# Reading a nanobody interface, one mutation at a time

The target is a toxin-binding domain from a *Pseudoalteromonas* antitoxin of the Xre/MbcA/ParS-like family. The binder is a nanobody, a single antibody domain that reaches its target mainly through three loops: CDR1, CDR2 and CDR3. Both chains are numbered sequentially from their first residue.

Target sequence: MSQEQDAWEKFLSLCQKGFISCTFSDELTEVCGGDANVASVVYYHNKDNALKWMRSKVPALKDKTPAFCARSDMPLLKTVLMSFPC

Starting binder sequence: EVQLVESGGGLVQPGGSLRLSCAASGYTSSISAYGWYRQAPGKGREFVAAIYEEDITFYADSVKGRFTISRDNSKNTVYLQMNSLRAEDTAVYYCAATLYGLPGLAYWGQGTQVTVSS

Predicted complex (target, then binder):
């Protein structure tokens, strides 16, 4: 729906502004399957812990790593990135 | 430390409305997002809505068009306006907040009961 797409685009814009200051953006983007937009969202939530988070098992991802989900289940990863941890 | 206190729950008939409030105190300047979750009897906790900076909002499909999350930063309070309530909305509703840079850590309120029944 266009309202969901608008919210996602606004959130990406916010995250992209913050991503400018990320000193490890190329590495994070690679770990996010080459998707810089996803990387910017991961950085928004995690800041300097972003690479560690991408490589850690996450209960909300059924104990998979975000890096694994970036390759195999991007929809699940995006859903978790839009929700609070739980 | 952040403390969250929910209010506004109660008993309402189907089709009715309720507004939940969640007052935050403590280190509120570090809060990156607020959200609402709910837990119905015998079920797991379910995402309802979240609000981020610049009032960017997300909703579960089951509540889109009926629920609205909002906040008043001058009062450190987040709201959930619930319209067109249905029996399946019956649950304990929890307010949550997460902090910048701490993605596995959320602060939770104690919850407020919402019951939708004839």

## The site and the starting contacts

The target's site combines helix residues (E4, A7, W8, K10, F11, L14, K17, Y44, H45, W53) with a loop at its C-terminal end (S83, F84, P85, C86). It is largely greasy and aromatic, with charges around the edge.

In the starting model, binder residues F58 and I56 in CDR2 lie against the target's first helix, while Y52 and E53 meet Y44. Binder residues A33, Y37, A96 and T98 gather around the target's F84. P103 in CDR3 touches N46 and W53, and K64 forms a salt bridge with E4.

The structures and the outcomes alike come from a prediction model, and no experiment has confirmed any of them. Each variant is compared with the parent sequence, the best design so far. A variant predicted to bind better becomes the new parent; otherwise the parent stays.

## Around F84 and Y44

The first variant is G35E/L102D/G104S. In the parent sequence, G35 in CDR1 grazes the target's F84, G104 in CDR3 grazes P85, and L102 has no steady contact. This variant binds the target worse, probably. The model places none of the three new side chains with confidence. Two of them add negative charge near a mostly greasy surface, which may be part of the problem, but the mutations can't be separated.

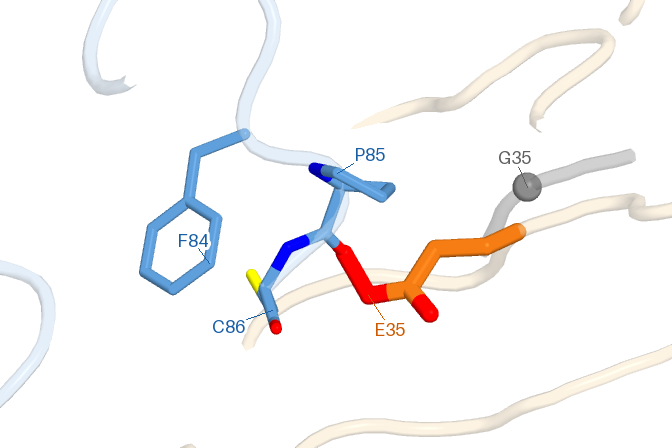
G35E in close-up, with the old side chain in gray, the new one in orange and target residues F84, P85 and C86 in blue. Here and below, any dashes link polar atoms that lie close in one sampled model; the text counts only contacts that most of the models share.

Next comes E53Y/A96S/L102I. E53 in CDR2 rests on the target's Y44, A96 in CDR3 sits on F84, and L102 still touches nothing steadily. The prediction is that these mutations render the binder less potent at binding the target. Again the new side chains have no reliable placement, so the contacts don't say which change matters.

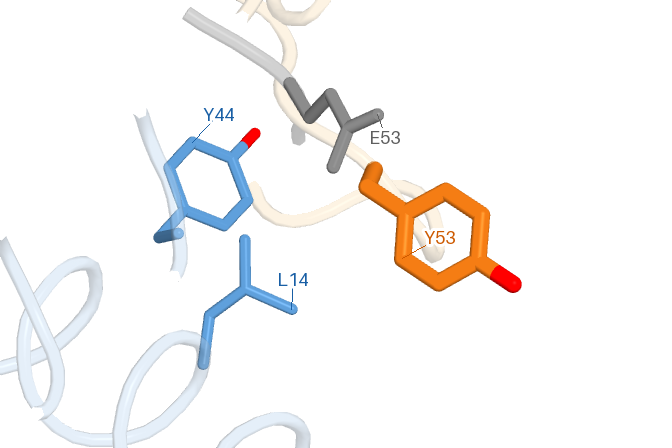
E53Y in close-up, beside target residues L14 and Y44.

E53F tests position 53 alone, replacing the glutamate that rests on Y44 with a phenylalanine. Carrying E53F, the binder is predicted to be impaired in binding relative to the parent sequence. The phenylalanine's position is uncertain. Like tyrosine, it lacks glutamate's negative charge, and that loss may count here.

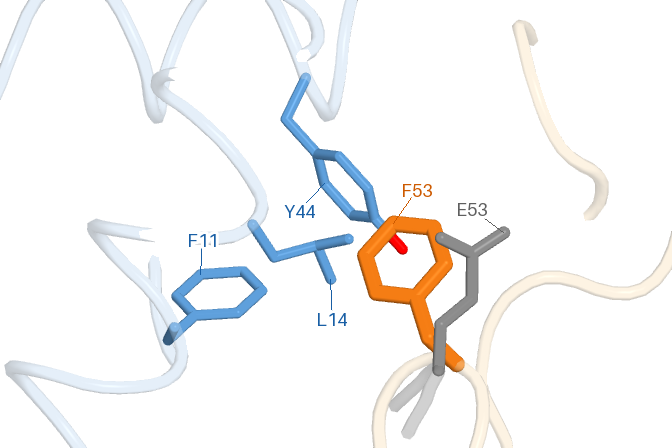
E53F laid onto the parent's pose, near target residues F11, L14 and Y44.

## Against the first helix

F58, in CDR2, packs against the target's A7, W8, F11 and M82. The F58K mutation puts a long, positively charged side chain there instead. Its predicted classification is affinity-reducing. The model finds no dependable position for the lysine, and a likely reason is that a charge is a poor replacement for an aromatic ring among greasy neighbors.

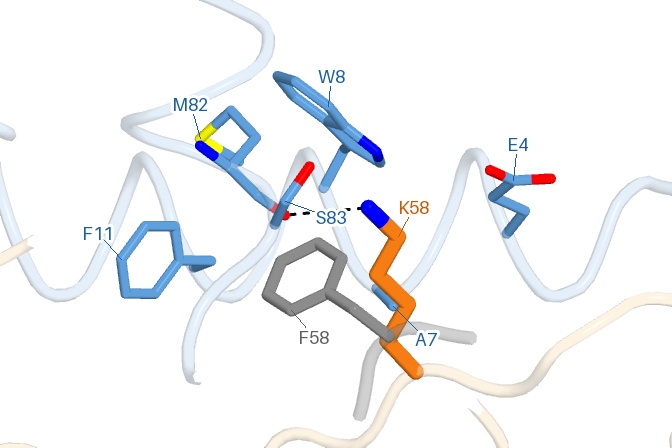
F58K in close-up, with target residues E4, A7, W8, F11, M82 and S83.

## CDR1 and CDR3 over Y44 and W53

The next variant is S32Y/T98L/P103W. In the parent sequence, S32 in CDR1 only skims the target's Y44, T98 in CDR3 rests on F84, and P103 touches N46 and W53. According to the structural model, the three mutations together increase binding to the target. Y32 now packs on Y44 and H45 and hydrogen-bonds to H45. L98 keeps F84, W103 covers N49, K52 and W53, and the unchanged Y100 reaches K47. Larger, more aromatic side chains probably suit this surface, though the credit is shared. All three mutations carry forward.

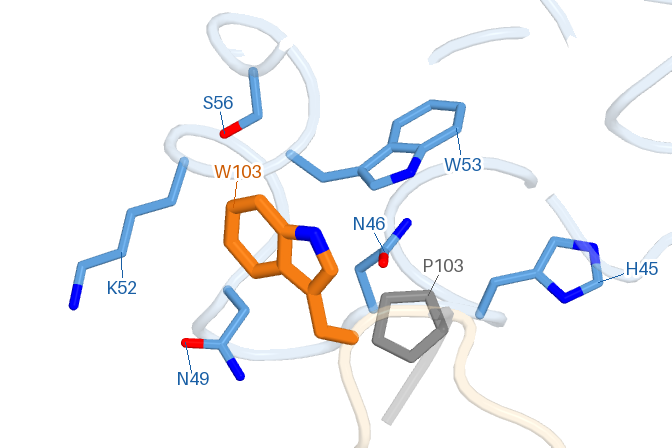
P103W in close-up, with target residues H45, N46, N49, K52, W53 and S56.

Y32I now tests the CDR1 position alone, where the tyrosine packs on Y44 and H45 and hydrogen-bonds to H45. With Y32I, the binder appears, in the prediction, to bind the target less tightly. I32 still packs on Y44 but loses H45. Isoleucine is greasy but has neither a ring nor a hydroxyl, which plausibly explains the loss.

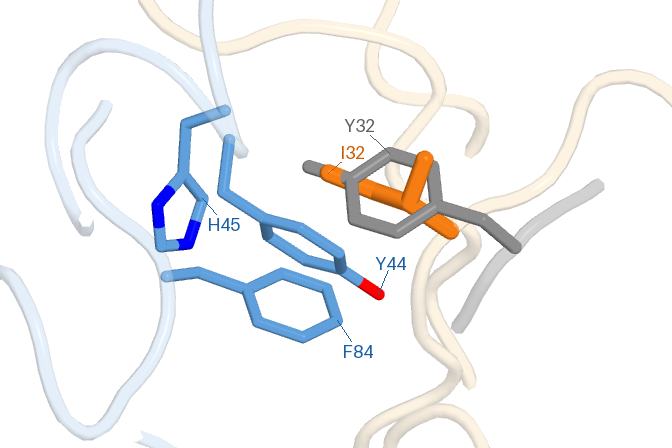
Y32I in close-up, with target residues Y44, H45 and F84.

Y32L/F58W/L105M changes three loop positions. Y32 has the contacts just described, F58 packs on the target's A7, F11 and M82, and L105 in CDR3 has no steady contact. This variant binds the target far worse, probably. None of the new side chains settles into a trustworthy position. Leucine can't replace tyrosine's hydrogen bond, but how much each mutation contributes is unknown.

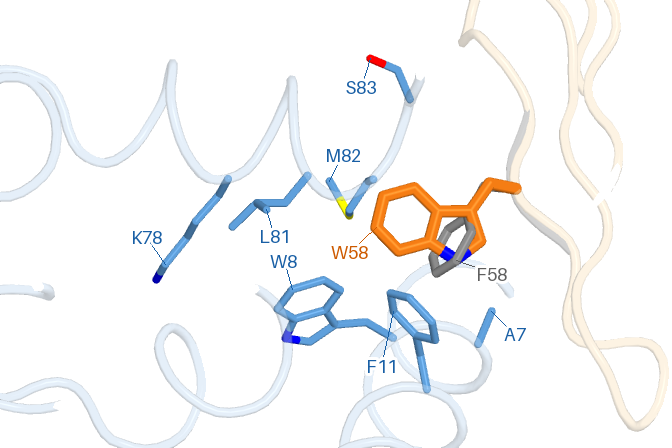
F58W laid onto the parent's pose, near target residues A7, W8, F11, K78, L81, M82 and S83.

## The tip of CDR3

L102 lies near the tip of CDR3, where it skims the target's H45 and N46. The L102W mutation swaps it for a much larger aromatic side chain. It is predicted to render the binder more potent at binding the target. W102 packs on N49, K52, W53 and S56, and its backbone pairs with that of H45. The tryptophan's size probably lets it cover ground that leucine left open. L102W joins the parent sequence.

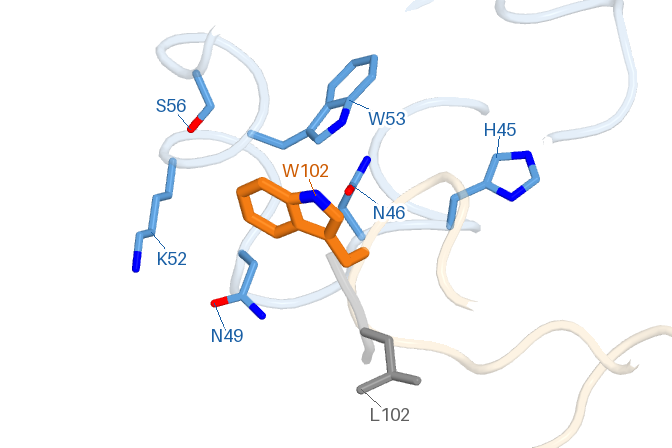
L102W in close-up, with target residues H45, N46, N49, K52, W53 and S56.

Y100F removes a single hydroxyl group from CDR3. The tyrosine packs on the target's Y44 and K47. Carrying Y100F, the binder is predicted to be impaired in binding relative to the parent sequence. The phenylalanine keeps both contacts, while small shifts appear elsewhere, including the loss of Y37's contact with C86. The hydroxyl may help, but the contacts don't show how.

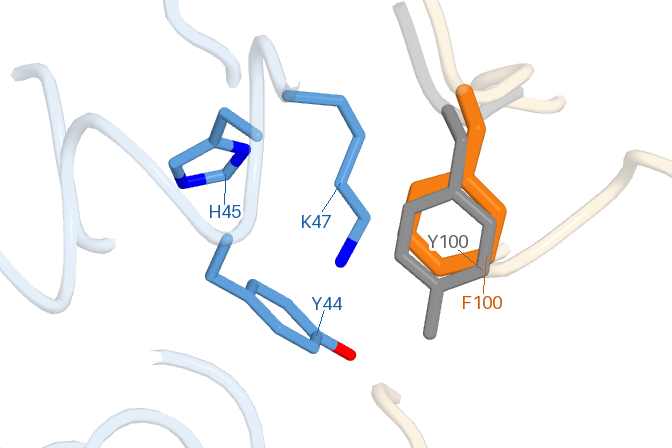
Y100F in close-up, with target residues Y44, H45 and K47.

Then comes Y32W/Y100E/G101N. Y32 holds Y44 and H45, Y100 packs on Y44 and K47, and the backbone of G101 hydrogen-bonds to H45 and N49. The predicted classification is strongly affinity-reducing. The model loses confidence in all three positions. Glutamate gives up Y100's aromatic ring, which may hurt, but the three effects can't be told apart.

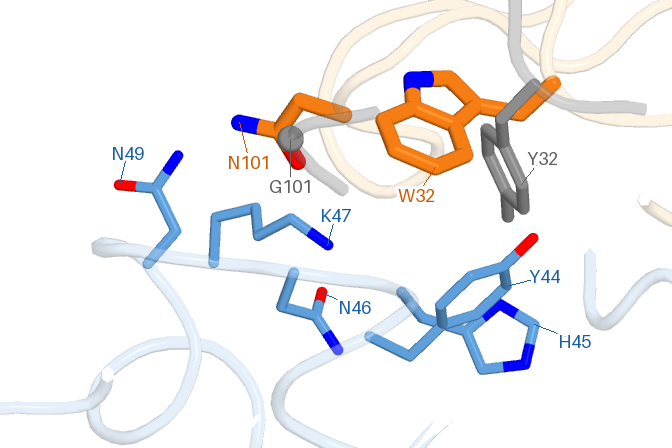
Y32W and G101N in close-up, with target residues Y44, H45, N46, K47 and N49.

Y52I/F58W/W103N spans CDR2 and CDR3. Y52 packs on the target's F11, Y44 and F84, and F58 on A7, W8, F11 and F84. W103 packs on H45, W53, A60, V80 and P85, and its backbone hydrogen-bonds to N46. According to the structural model, this combination greatly decreases binding to the target. No new side chain has a clear resting place. Asparagine is small and polar, so it probably can't fill in for W103, though the other two mutations may matter as much.

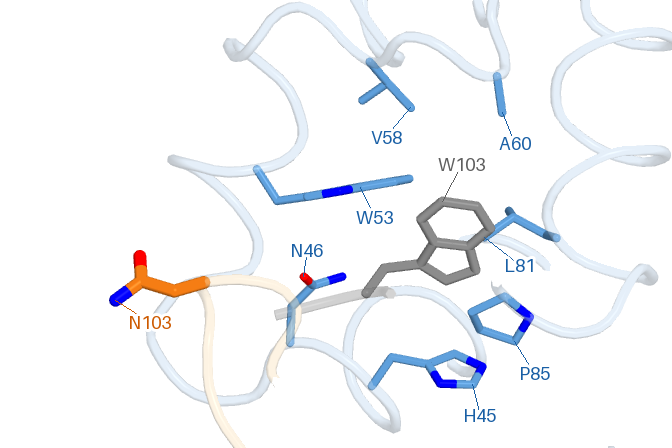
W103N laid onto the parent's pose, near target residues H45, N46, W53, V58, A60, L81 and P85.

G104P changes a CDR3 glycine that lightly brushes the target's P85. With G104P, the binder appears, in the prediction, to bind the target far less tightly. P104 does pack on P85, yet W102 loses its contacts with H45, N49 and K52. Proline is much more rigid than glycine, so it may disturb the loop that positions W102.

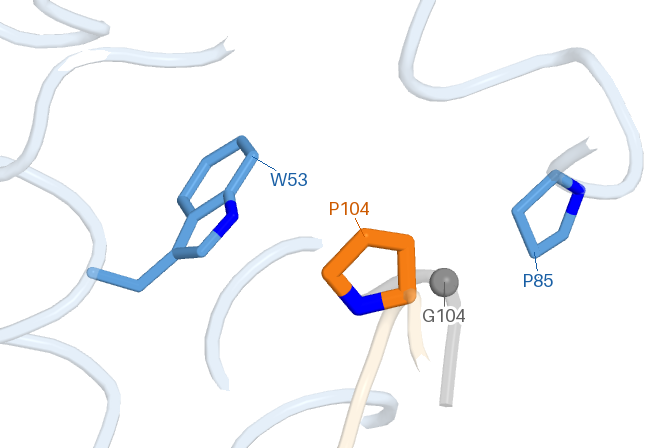
G104P in close-up, with target residues W53 and P85.

Y32F/Y52S/Y100P alters three tyrosines: Y32 on Y44 and H45, Y52 on F11, Y44 and F84, and Y100 on Y44 and K47. This variant binds the target far worse, probably. The replacements have no well-defined positions. Together they remove three hydroxyls and two aromatic rings, a plausible but undivided cause.

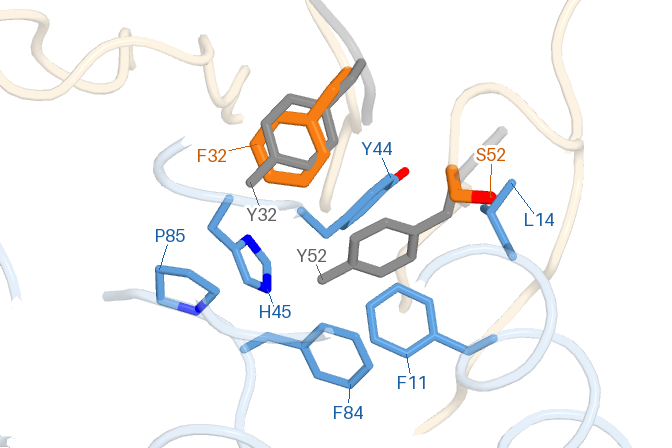
Y52S and Y32F laid onto the parent's pose, near target residues F11, L14, Y44, H45, F84 and P85.

## Between the first helix and the C-terminal loop

F58N returns to the CDR2 phenylalanine, which packs on the target's A7, W8, F11 and F84. The mutation is predicted to render the binder far less potent at binding the target. N58 hydrogen-bonds to the backbone of M82 but gives up the phenylalanine's packing, and the salt bridge between K64 and E4 disappears too. One polar contact probably doesn't repay the lost greasy surface.

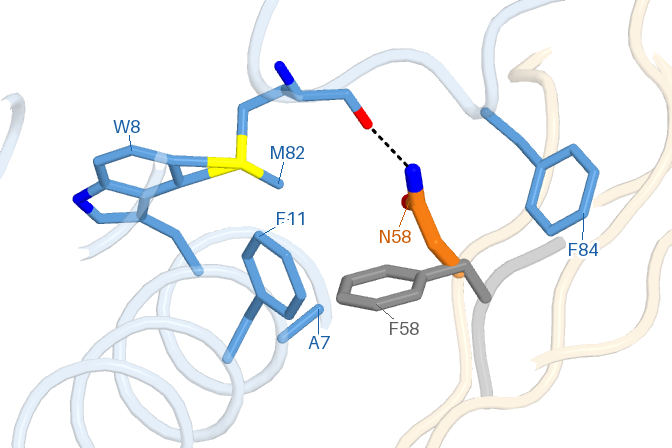
F58N in close-up, with target residues A7, W8, F11, M82 and F84.

A96L enlarges a small CDR3 side chain that, in the current parent, has no steady contact with the target. Carrying A96L, the binder is predicted to be greatly improved in binding relative to the parent sequence. L96 packs on F84 and C86, and Y37 now hydrogen-bonds to the backbone of C86. The extra greasy surface probably suits this part of the target. A96L carries forward.

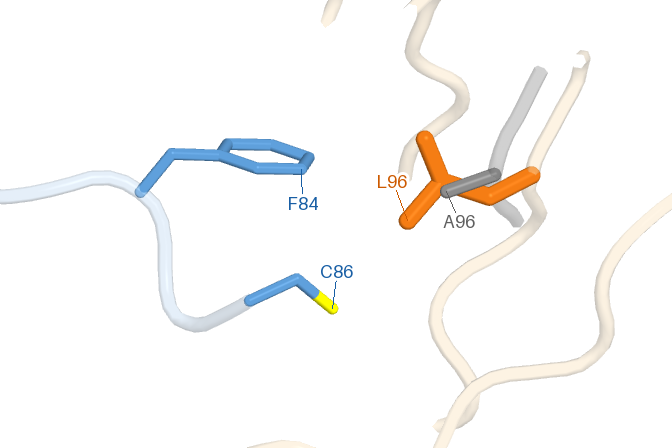
A96L in close-up, with target residues F84 and C86.

Y52I takes the CDR2 tyrosine, packed on F11, Y44 and F84, and tests it alone. The predicted classification is strongly affinity-reducing. I52 keeps F11 and F84 but loses Y44, while nearby E54 lets go of L14. Isoleucine is greasy but not aromatic, so it may be a poor partner for Y44.

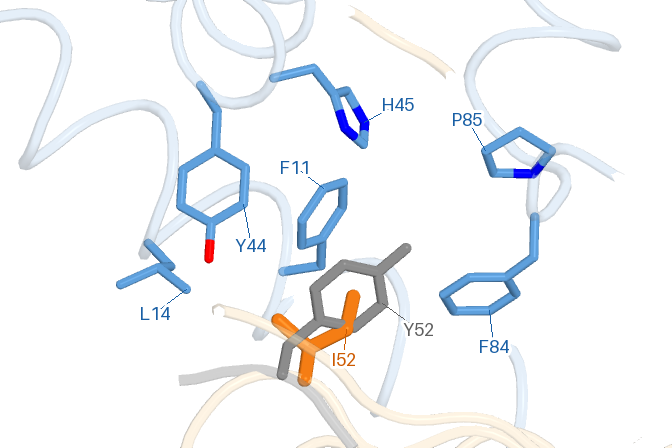
Y52I in close-up, with target residues F11, L14, Y44, H45, F84 and P85.

F58N appears once more, now in the parent that carries L96. Here F58 packs on A7, W8 and F11. According to the structural model, the mutation greatly decreases binding to the target. N58 only grazes M82, and Y37 loses its contacts with C86. As before, a small polar side chain probably can't replace the ring.

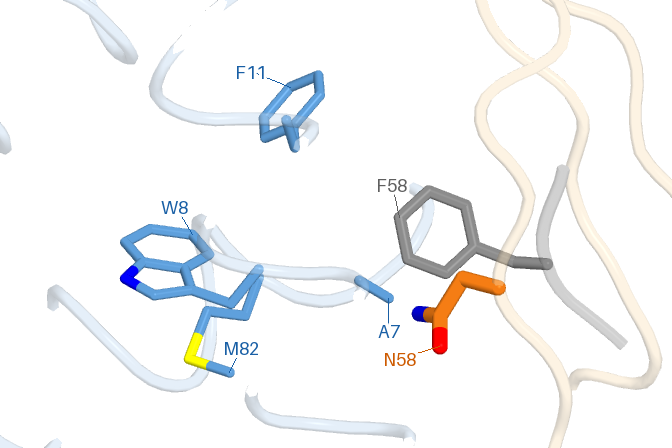
F58N in close-up, in the parent with L96, with target residues A7, W8, F11 and M82.

## The whole interface

The best design overall is the parent with A96L, which also carries S32Y, T98L, P103W and L102W. It is predicted to bind far better than the starting binder.

Final binder sequence: EVQLVESGGGLVQPGGSLRLSCAASGYTSSIYAYGWYRQAPGKGREFVAAIYEEDITFYADSVKGRFTISRDNSKNTVYLQMNSLRAEDTAVYYCLALLYGWWGLAYWGQGTQVTVSS

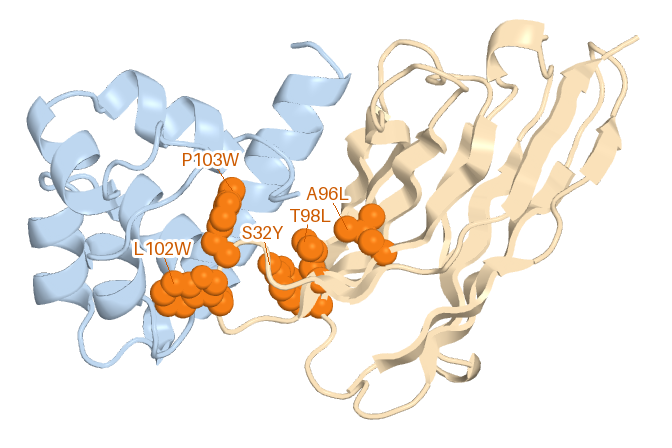
The whole final complex, with the target in pale blue, the binder in pale orange and the side chains that differ from the start as orange spheres.

## What this target wants from a binder

The predictions favor a broad, mostly aromatic and greasy interface. At 58, they favor phenylalanine against the target's A7, W8 and F11; lysine and asparagine each fare worse alone, while tryptophan appears only in losing combinations. At 52, tyrosine is favored over isoleucine, and at 32 a tyrosine that can both pack on Y44 and hydrogen-bond to H45.

In CDR3, leucine at 96 suits F84 and C86, and tryptophan at 102 suits the surface from N49 to S56. Tryptophan at 103 and leucine at 98 look helpful, but they arrived together with Y32, so their separate worth is unproven. Tyrosine at 100 is preferred to phenylalanine, for reasons the contacts leave unclear.

Not every position wants more bulk or grease. Glutamate at 53 is favored over phenylalanine, and glycine at 104 over proline. The predictions advise against putting charged or small polar side chains where F58 meets the helix, and against stiffening the loop that carries W102.